# Refining a minibinder against SecB

The binder covered an exposed strand edge on SecB, the preprotein translocase subunit from Nitrosomonas nitrosa, along with the neighbouring sheet face and nearby helical residues. This surface offered backbone groups for strand pairing and many charged side chains.

Target sequence: MLPSLIQLIKICFVGIKVWPHDPDRPTVQDATSFDFNGVEIQEGSETHILNNDEDQSFYRVILRVSIANRVGKIAPYDVDVCVYGDFHINKNVPIEEREDLITVNGCSMLYGAIREQVMTLSARSIHGMLILPTVHFRDKIKKREEPPSRKQPKTRKPKASG

Starting binder, 79 residues: MNEEILKELEKLIEEYADGYFEFKKDGNRISWNFRVKEGKEPSFYPWRIFDLLKGMSKEEKEEIMKKVEEFVKEREKKQ

Structure prediction before any mutation:
Amino acid sequence: MLPSLIQLIKICFVGIKVWPHDPDRPTVQDATSFDFNGVEIQEGSETHILNNDEDQSFYRVILRVSIANRVGKIAPYDVDVCVYGDFHINKNVPIEEREDLITVNGCSMLYGAIREQVMTLSARSIHGMLILPTVHFRDKIKKREEPPSRKQPKTRKPKASG
Amino acid sequence: MNEEILKELEKLIEEYADGYFEFKKDGNRISWNFRVKEGKEPSFYPWRIFDLLKGMSKEEKEEIMKKVEEFVKEREKKQ
Repeated sequence: MLPSLIQLIKICFVGIKVWPHDPDRPTVQDATSFDFNGVEIQEGSETHILNNDEDQSFYRVILRVSIANRVGKIAPYDVDVCVYGDFHINKNVPIEEREDLITVNGCSMLYGAIREQVMTLSARSIHGMLILPTVHFRDKIKKREEPPSRKQPKTRKPKASG
Repeated sequence: MNEEILKELEKLIEEYADGYFEFKKDGNRISWNFRVKEGKEPSFYPWRIFDLLKGMSKEEKEEIMKKVEEFVKEREKKQ
């Protein structure tokens, strides 16, 4: 087992909500075998550069996952969990690749933490233990017209009109 | 009502996101992703937009997503 180029150095749950959707009645399905097809799941992520100097090696990823049970198939629990992680990325990673790698890998790590929290909080709850589905975050890589140059890292700067 | 939410999304994209904002729907999975402008402090302001989307129908969300895509395209042309 070899260390990753990305290390989680801090994790903080901003808020955790796991609440039985209908506590007066059990659902038809056991939560541990619940099929998420048709359930509306909202997720959002944000990547922030913590180190503004030329080093750009520290990042924060914020991930929120919500099942509000307002539309679509109803899940046994309302879920709303927001977590952030602070990450260090190895300086050997080209600067232009860092945000994408942090976003994809950071969301994956944080989602695993969210899954564990939801399992723990629901394990002794009225509808049984809920296990959120396994997901991939590879679709969070930025779209670009051309690949970044391999010869020099691109400097990232905000624009007023974006 | 949809117009109010659209204005909040446009404000988020203009003021906070670093020229990149993605908002997409894949079946019943709704996701968004963006990169924060350099110099902005971490905050939970973008997550209010997340809450505004919770109560909408599938059709309303699709309509808003189309309008956001048009707004993003218009910003890219002005660059």

Every structure and every effect on binding described here was computed rather than measured.

Initially, the binder's second strand paired with SecB Ile41, Glu43, Ser45 and Thr47, while its second helix lay across the sheet near SecB Arg64. Each trial altered the best design so far, the incumbent, and was compared with it. Target residues are labelled SecB; all other residues, and all replacements, belong to the binder.

## The paired strand and its flanking loop

Trial 1 combined p.Glu22Thr, p.Trp32Tyr, p.Phe34Val and p.Val36Ile, and ranked higher than the starting design. Position 22, in the first strand, gave up a marginal contact with SecB Asp139 and Lys140. The other replacements preserved the backbone pairing, with Tyr32 still against SecB Gly44, Val34 against SecB Glu46, and Ile36 against SecB Glu46 and His48. Valine and threonine suit strands, which may have helped, but the contacts singled out no cause. This variant became the incumbent.

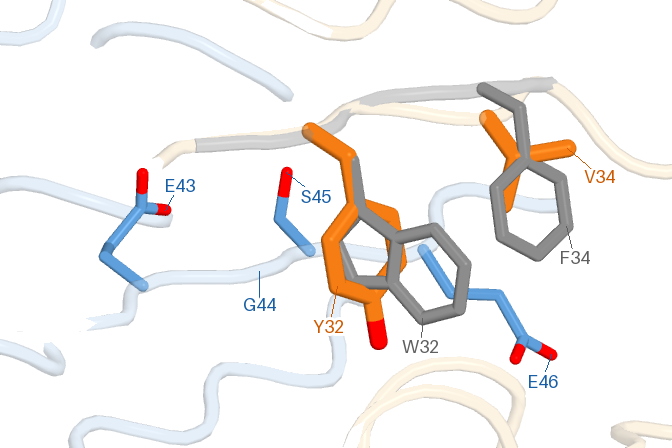
Replacements p.Trp32Tyr and p.Phe34Val beside SecB Glu43 to Glu46, with old side chains in gray, new ones in orange and target residues in blue. Here and below, any dashes link polar atoms that lie close in one sampled model; a bond that most other predictions lack is treated as absent in the text.

In trial 2, p.Ile30Leu, p.Tyr32Phe, p.Ser43Gly and p.Phe50Met were together expected to enhance affinity. Leu30 and Phe32 maintained the strand pairing. In the following loop, Ser43 had only grazed SecB Glu46, whereas Gly43 formed a backbone hydrogen bond to it, perhaps because glycine allows unusual turns. Met50, in the second helix, retained the phenylalanine's contacts with SecB Gln42, Glu43, Arg64 and Ser66, though not Gly44. All four were carried forward, their separate contributions unknown.

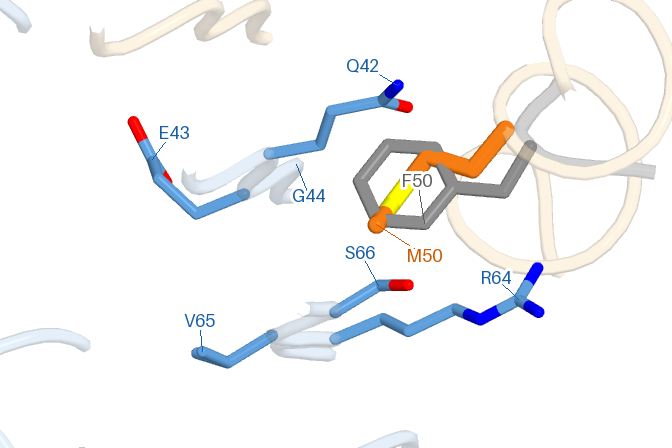
Replacement p.Phe50Met among SecB Gln42, Glu43, Gly44, Arg64 and Ser66.

Trial 3 made a single loop replacement, p.Glu41Gln, and ranked lower. Both side chains merely brushed SecB His48, but nearby Lys40 lost its backbone hydrogen bond to that histidine, while Lys54 gained contact with SecB Ala68. Removing the charge may have subtly rearranged the loop. Glu41 stayed.

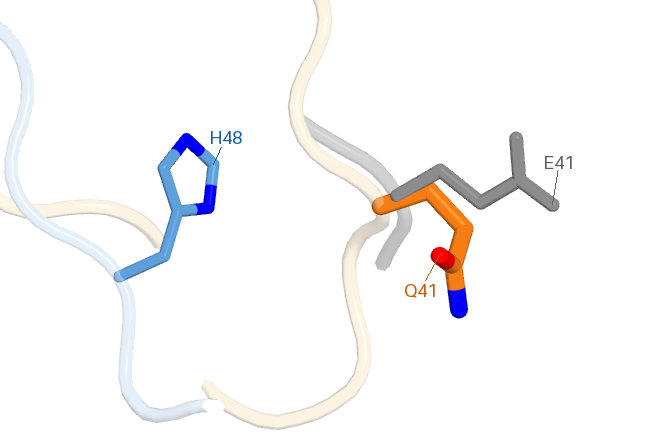
Replacement p.Glu41Gln next to SecB His48.

For trial 4, p.Lys24Glu, p.Glu41Asn, p.Pro42Glu and p.Leu53Ile brought a large expected reduction in affinity. In the first strand, Glu24 put a negative charge where lysine had rested against the acidic SecB Asp139. Glu42 lacked the proline's packing on SecB His48, and Lys40, Gly43 and Phe44 lost backbone hydrogen bonds to SecB His48 or Glu46. Asn41 and Ile53 remained peripheral. Charge repulsion and a loosened loop were both plausible causes, and the incumbent was retained.

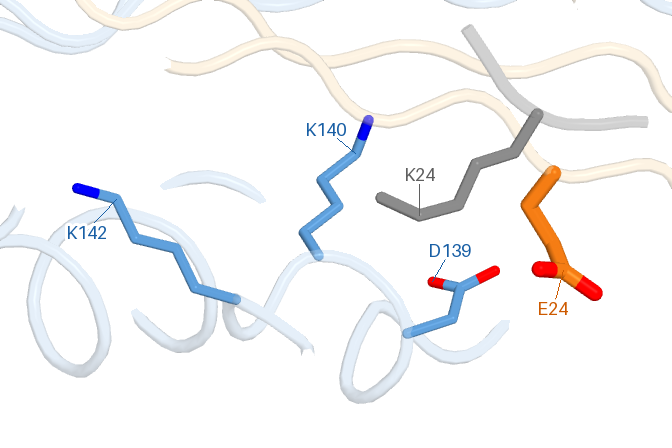
Replacement p.Lys24Glu near SecB Asp139, Lys140 and Lys142.

## Around SecB Glu40 to Glu43

Trial 5, with p.Leu30Glu, p.Ser31Thr, p.Leu53Ala and p.Gln79Ile, ranked far lower. No reliable arrangement of the complex emerged, so the new contacts could not be read. Previously, Leu30 had paired with SecB Ile41 and Glu43, and Ser31 had hydrogen-bonded to SecB Glu43; positions 53 and 79 had contributed little directly. A carboxylate at position 30 might be unwelcome beside this acidic edge, although it was not tested alone. The set was discarded.

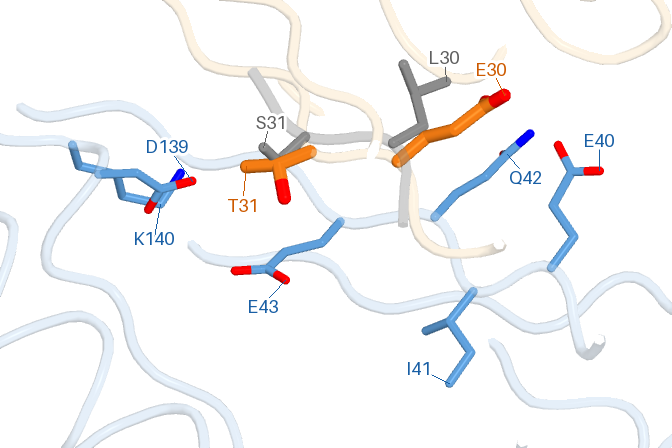
Replacements p.Leu30Glu and p.Ser31Thr by SecB Glu40 to Glu43, Asp139 and Lys140.

On its own, p.Arg29Ser in trial 6 was expected to reduce affinity. Arg29, in the second strand, had formed salt bridges with SecB Glu43 and Asp139 and reached the backbone of SecB His136. Serine instead hydrogen-bonded to SecB Glu43 and Lys140, and the binder shifted. Tyr20 gained bonds to SecB Glu99 and Lys142, but Asn28 and Leu30 lost their backbone pairing with SecB Ile41. Fraying at this end of the strand may have outweighed the new bonds, and the incumbent stood.

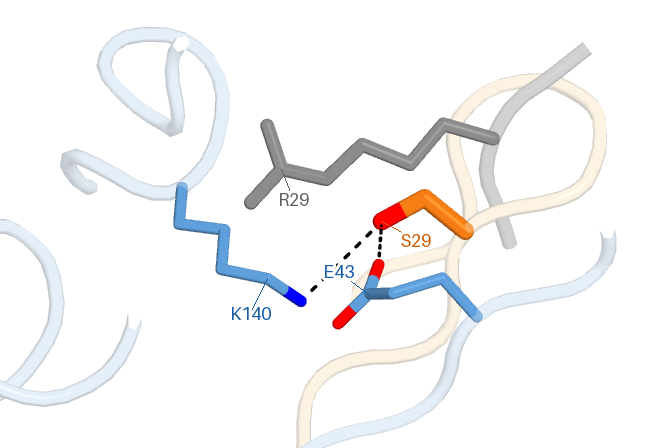
Replacement p.Arg29Ser near SecB Glu43 and Lys140, with the old binder laid onto the new pose.

Trial 7 introduced p.Lys58Phe in the third helix and ranked higher. The lysine had made no lasting target contact, whereas the ring lay against SecB Glu40, presumably using the nonpolar stem that even a charged side chain offers. Asn28 gained a hydrogen bond to the backbone of SecB Gly38, Lys61 bonded to SecB Gln42, and Arg35 packed against SecB Asp100. Arg29 lost its salt bridges, suggesting that they were dispensable. Phe58 joined the incumbent.

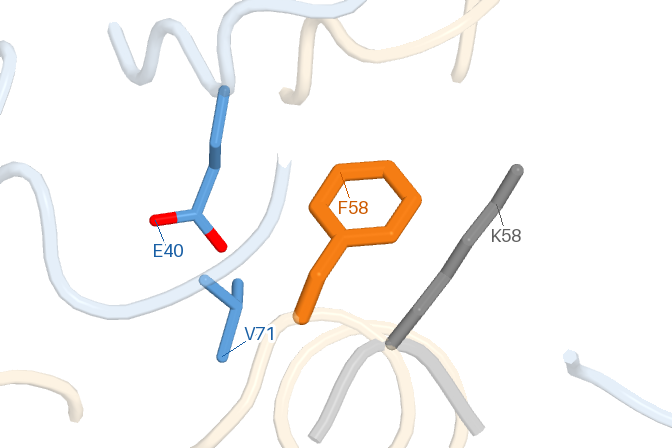
Replacement p.Lys58Phe beside SecB Glu40 and Val71.

## Along the strand and across the sheet

The replacements of trial 8 were p.Phe32Leu, p.Gly43His, p.Pro46Asn and p.Leu53His; the design ranked far lower. Its placement on SecB was uncertain. In the incumbent, Phe32 had covered SecB Gly44, Gly43 had bonded to SecB Glu46, and Pro46 in the second helix had nestled against SecB Gly44 to Glu46 and Ile62. Only Leu53 had been marginal. Losing an aromatic ring, a flexible glycine and a rigid proline together could have spoiled this close fit. None of the replacements was kept.

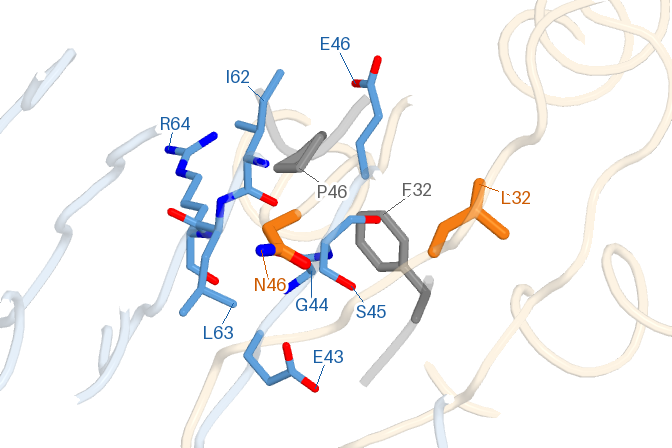
Replacements p.Pro46Asn and p.Phe32Leu near SecB Glu43 to Glu46 and Ile62 to Arg64, with the variant laid onto the earlier design's pose.

In trial 9, p.Val34Phe, p.Glu41Leu, p.Gly43Glu and p.Phe58Lys were predicted to reduce affinity sharply. No trustworthy complex was obtained. Phe34 and Lys58 had both been accommodated in the starting design, although the latter gave up the ring contact with SecB Glu40. Glu41 had been peripheral, but glutamate replacing Gly43 would bring an acid close to SecB Glu46, a possible source of repulsion. The incumbent remained.

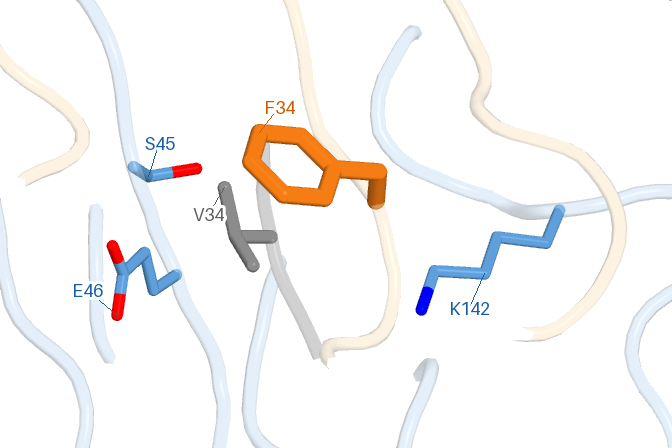
Replacement p.Val34Phe near SecB Ser45, Glu46 and Lys142.

Trial 10 brought together p.Asn28Phe, p.Leu30Asn, p.Phe32His and p.Ile36Tyr, and fell far lower in rank. All four original residues had made backbone bonds to the SecB edge, from Ile41 to Thr47, and the variant had no dependable docking position. Such bonds rely on side chains holding the strand in shape, so polar residues at 30 and 32, or bulky rings at either end, might have disturbed them. The variant was dropped.

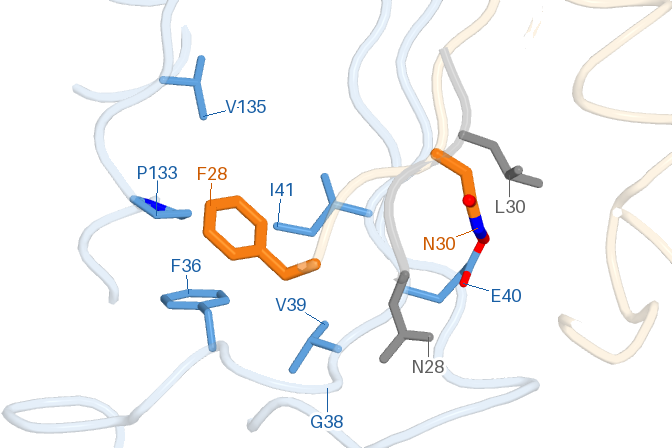
Replacements p.Asn28Phe and p.Leu30Asn near SecB Gly38 to Ile41, Pro133 and Val135.

A far lower rank also followed p.Tyr20Phe, p.Lys24Tyr and p.Pro46Tyr in trial 11. Again, the binder could not be placed with confidence. In the first strand, Tyr20 had touched SecB Lys142 and Lys24 had touched SecB Asp139. Tyrosine may have been too large for the space that Pro46 filled against the sheet, though the accompanying replacements prevented firm attribution. The incumbent was unchanged.

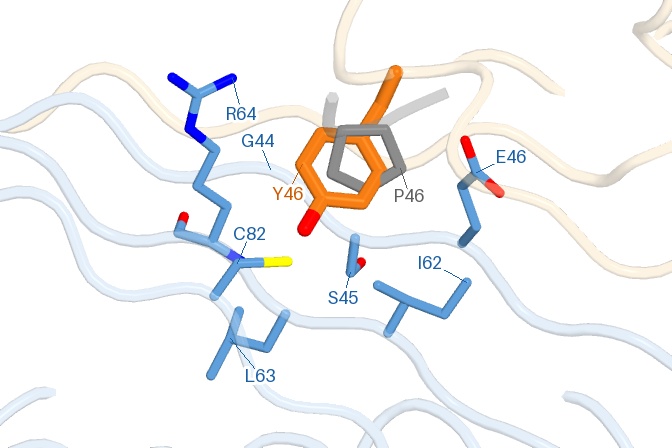
Replacement p.Pro46Tyr among SecB Gly44 to Glu46, Ile62 to Arg64 and Cys82.

## The helices and the interface rim

Trial 12 applied p.Arg29Ile, p.Tyr45Leu and p.Asp51Asn, with an expected enhancement of affinity. Arg29 had by then been resting on SecB Val135, and isoleucine only skimmed SecB Ile41. Unlike serine, it left the pairing intact, perhaps because its branched side chain favors strands. In the second helix, Leu45 kept the backbone bond to SecB Glu46, and Asn51 exchanged a salt bridge with SecB Arg64 for a hydrogen bond. Gly55 gained a backbone bond to SecB Arg70, while Ser31 and Trp47 lost some packing. These mixed changes did not clearly explain the gain. All three entered the incumbent.

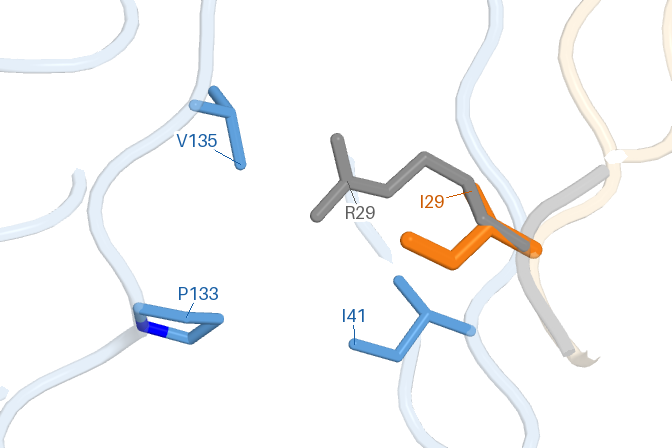
Replacement p.Arg29Ile near SecB Ile41, Pro133 and Val135.

With p.Glu41Phe, p.Leu45Phe, p.Phe58Tyr and p.Glu76Asp, trial 13 ranked far lower. Tyr58 touched SecB Val71 as well as Glu40, Phe45 preserved the backbone bond to SecB Glu46, and neither Phe41 nor Asp76 steadily engaged the target. However, Lys24 left SecB Asp139, and backbone bonds from Phe32 to SecB Ser45 and from Lys40 to SecB His48 disappeared. That last loss recalled trials 3 and 4, which had also replaced Glu41, hinting that it supported the loop. Nothing was carried forward.

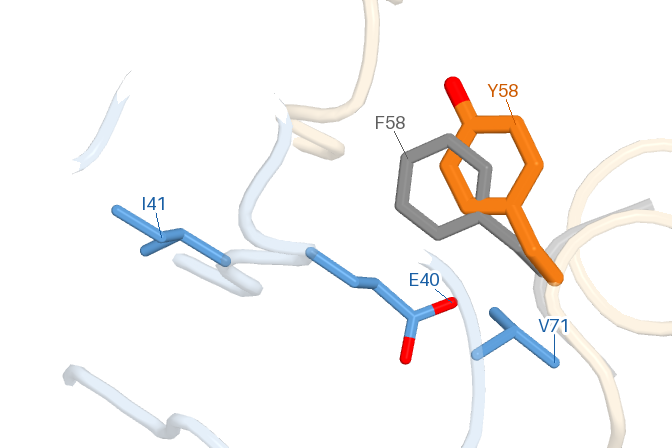
Replacement p.Phe58Tyr near SecB Glu40, Ile41 and Val71.

Trial 14 comprised p.Ile36Ser, p.Leu45Tyr, p.Leu53Ser and p.Met56Gln, and was expected to reduce affinity greatly. Ser36 traded packing on SecB Glu46 for a hydrogen bond, Tyr45 leaned on that glutamate, Ser53 bonded to SecB Gln42, and Gln56 stayed peripheral. Yet the binder moved, losing backbone bonds to SecB Ser45 and Arg64, and Trp47 no longer lay on SecB Val14. The new polar contacts apparently could not compensate for the altered fit, so the incumbent held.

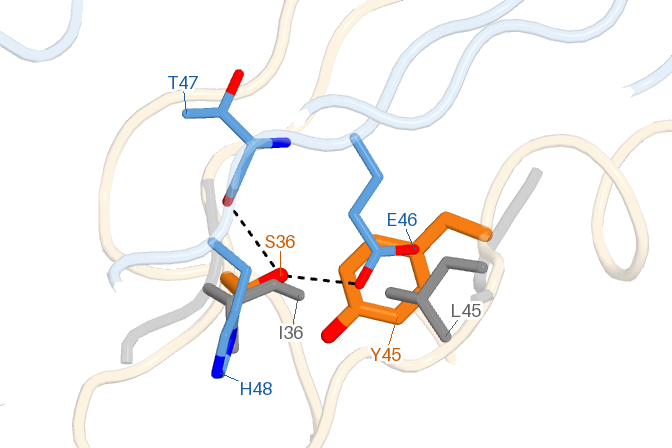
Replacements p.Ile36Ser and p.Leu45Tyr beside SecB Glu46, Thr47 and His48.

In trial 15, p.Asp18Gln, p.Ile36Leu, p.Leu53Tyr and p.Met56Gln ranked lower. Position 18 still had no steady partner, Leu36 reproduced the isoleucine's contacts, and Tyr53 packed on SecB Gln42, which leucine had scarcely reached. Gln56 lost the methionine's faint contact with SecB Arg70, whose backbone partner switched from Gly55 to Lys54. Lys61 gained a salt bridge with SecB Glu40. The contacts left the decline unexplained, and the variant was set aside.

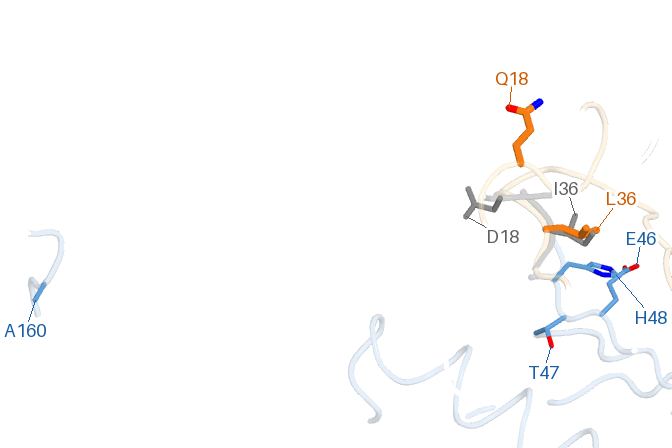
Replacements p.Ile36Leu and p.Asp18Gln, shown with SecB Glu46, Thr47, His48 and Ala160.

## What the SecB surface favored

The best design came from trial 12 and also carried the gains of trials 1, 2 and 7. It ranked far higher than the start, with a confidently predicted interface.

Final binder: MNEEILKELEKLIEEYADGYFTFKKDGNILSFNVRIKEGKEPGFLPWRIMNLLKGMSFEEKEEIMKKVEEFVKEREKKQ

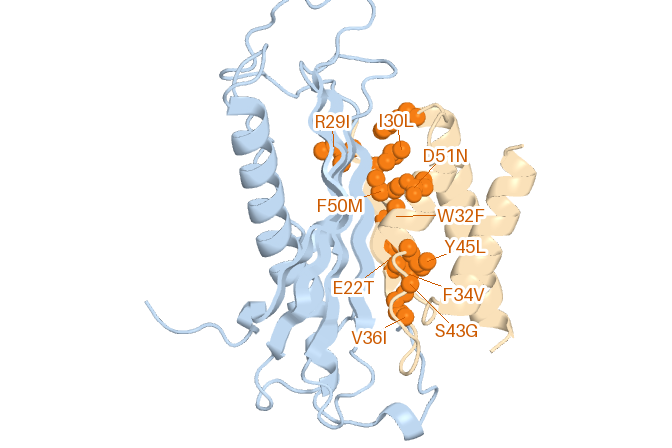
The whole final complex, with SecB in pale blue, the binder in pale orange and side chains differing from the start as orange spheres.

Above all, the predictions favored unbroken backbone pairing of binder residues 28 to 36 with SecB Ile41 to Thr47. They favored nonpolar side chains at 30, 34 and 36, an aromatic ring at 32 over SecB Gly44, and a loop containing Glu41, Pro42 and Gly43 beside SecB Glu46 and His48. Pro46, Trp47 and Met50 covered the sheet, and Phe58 on SecB Glu40 was the only gain isolated to one replacement. Lys24 and Arg35 complemented SecB Asp139, Glu99 and Asp100, while the salt bridges at 29 and 51 appeared optional.

The predictions argued against serine at 29 and glutamine at 41. Less certainly, since these came in groups, they disfavored new acids facing SecB's acidic residues, polar residues at 30, 32 or 36, and replacing Pro46 or Leu53. Keeping the strand and loop seated appeared to matter more than adding side-chain hydrogen bonds.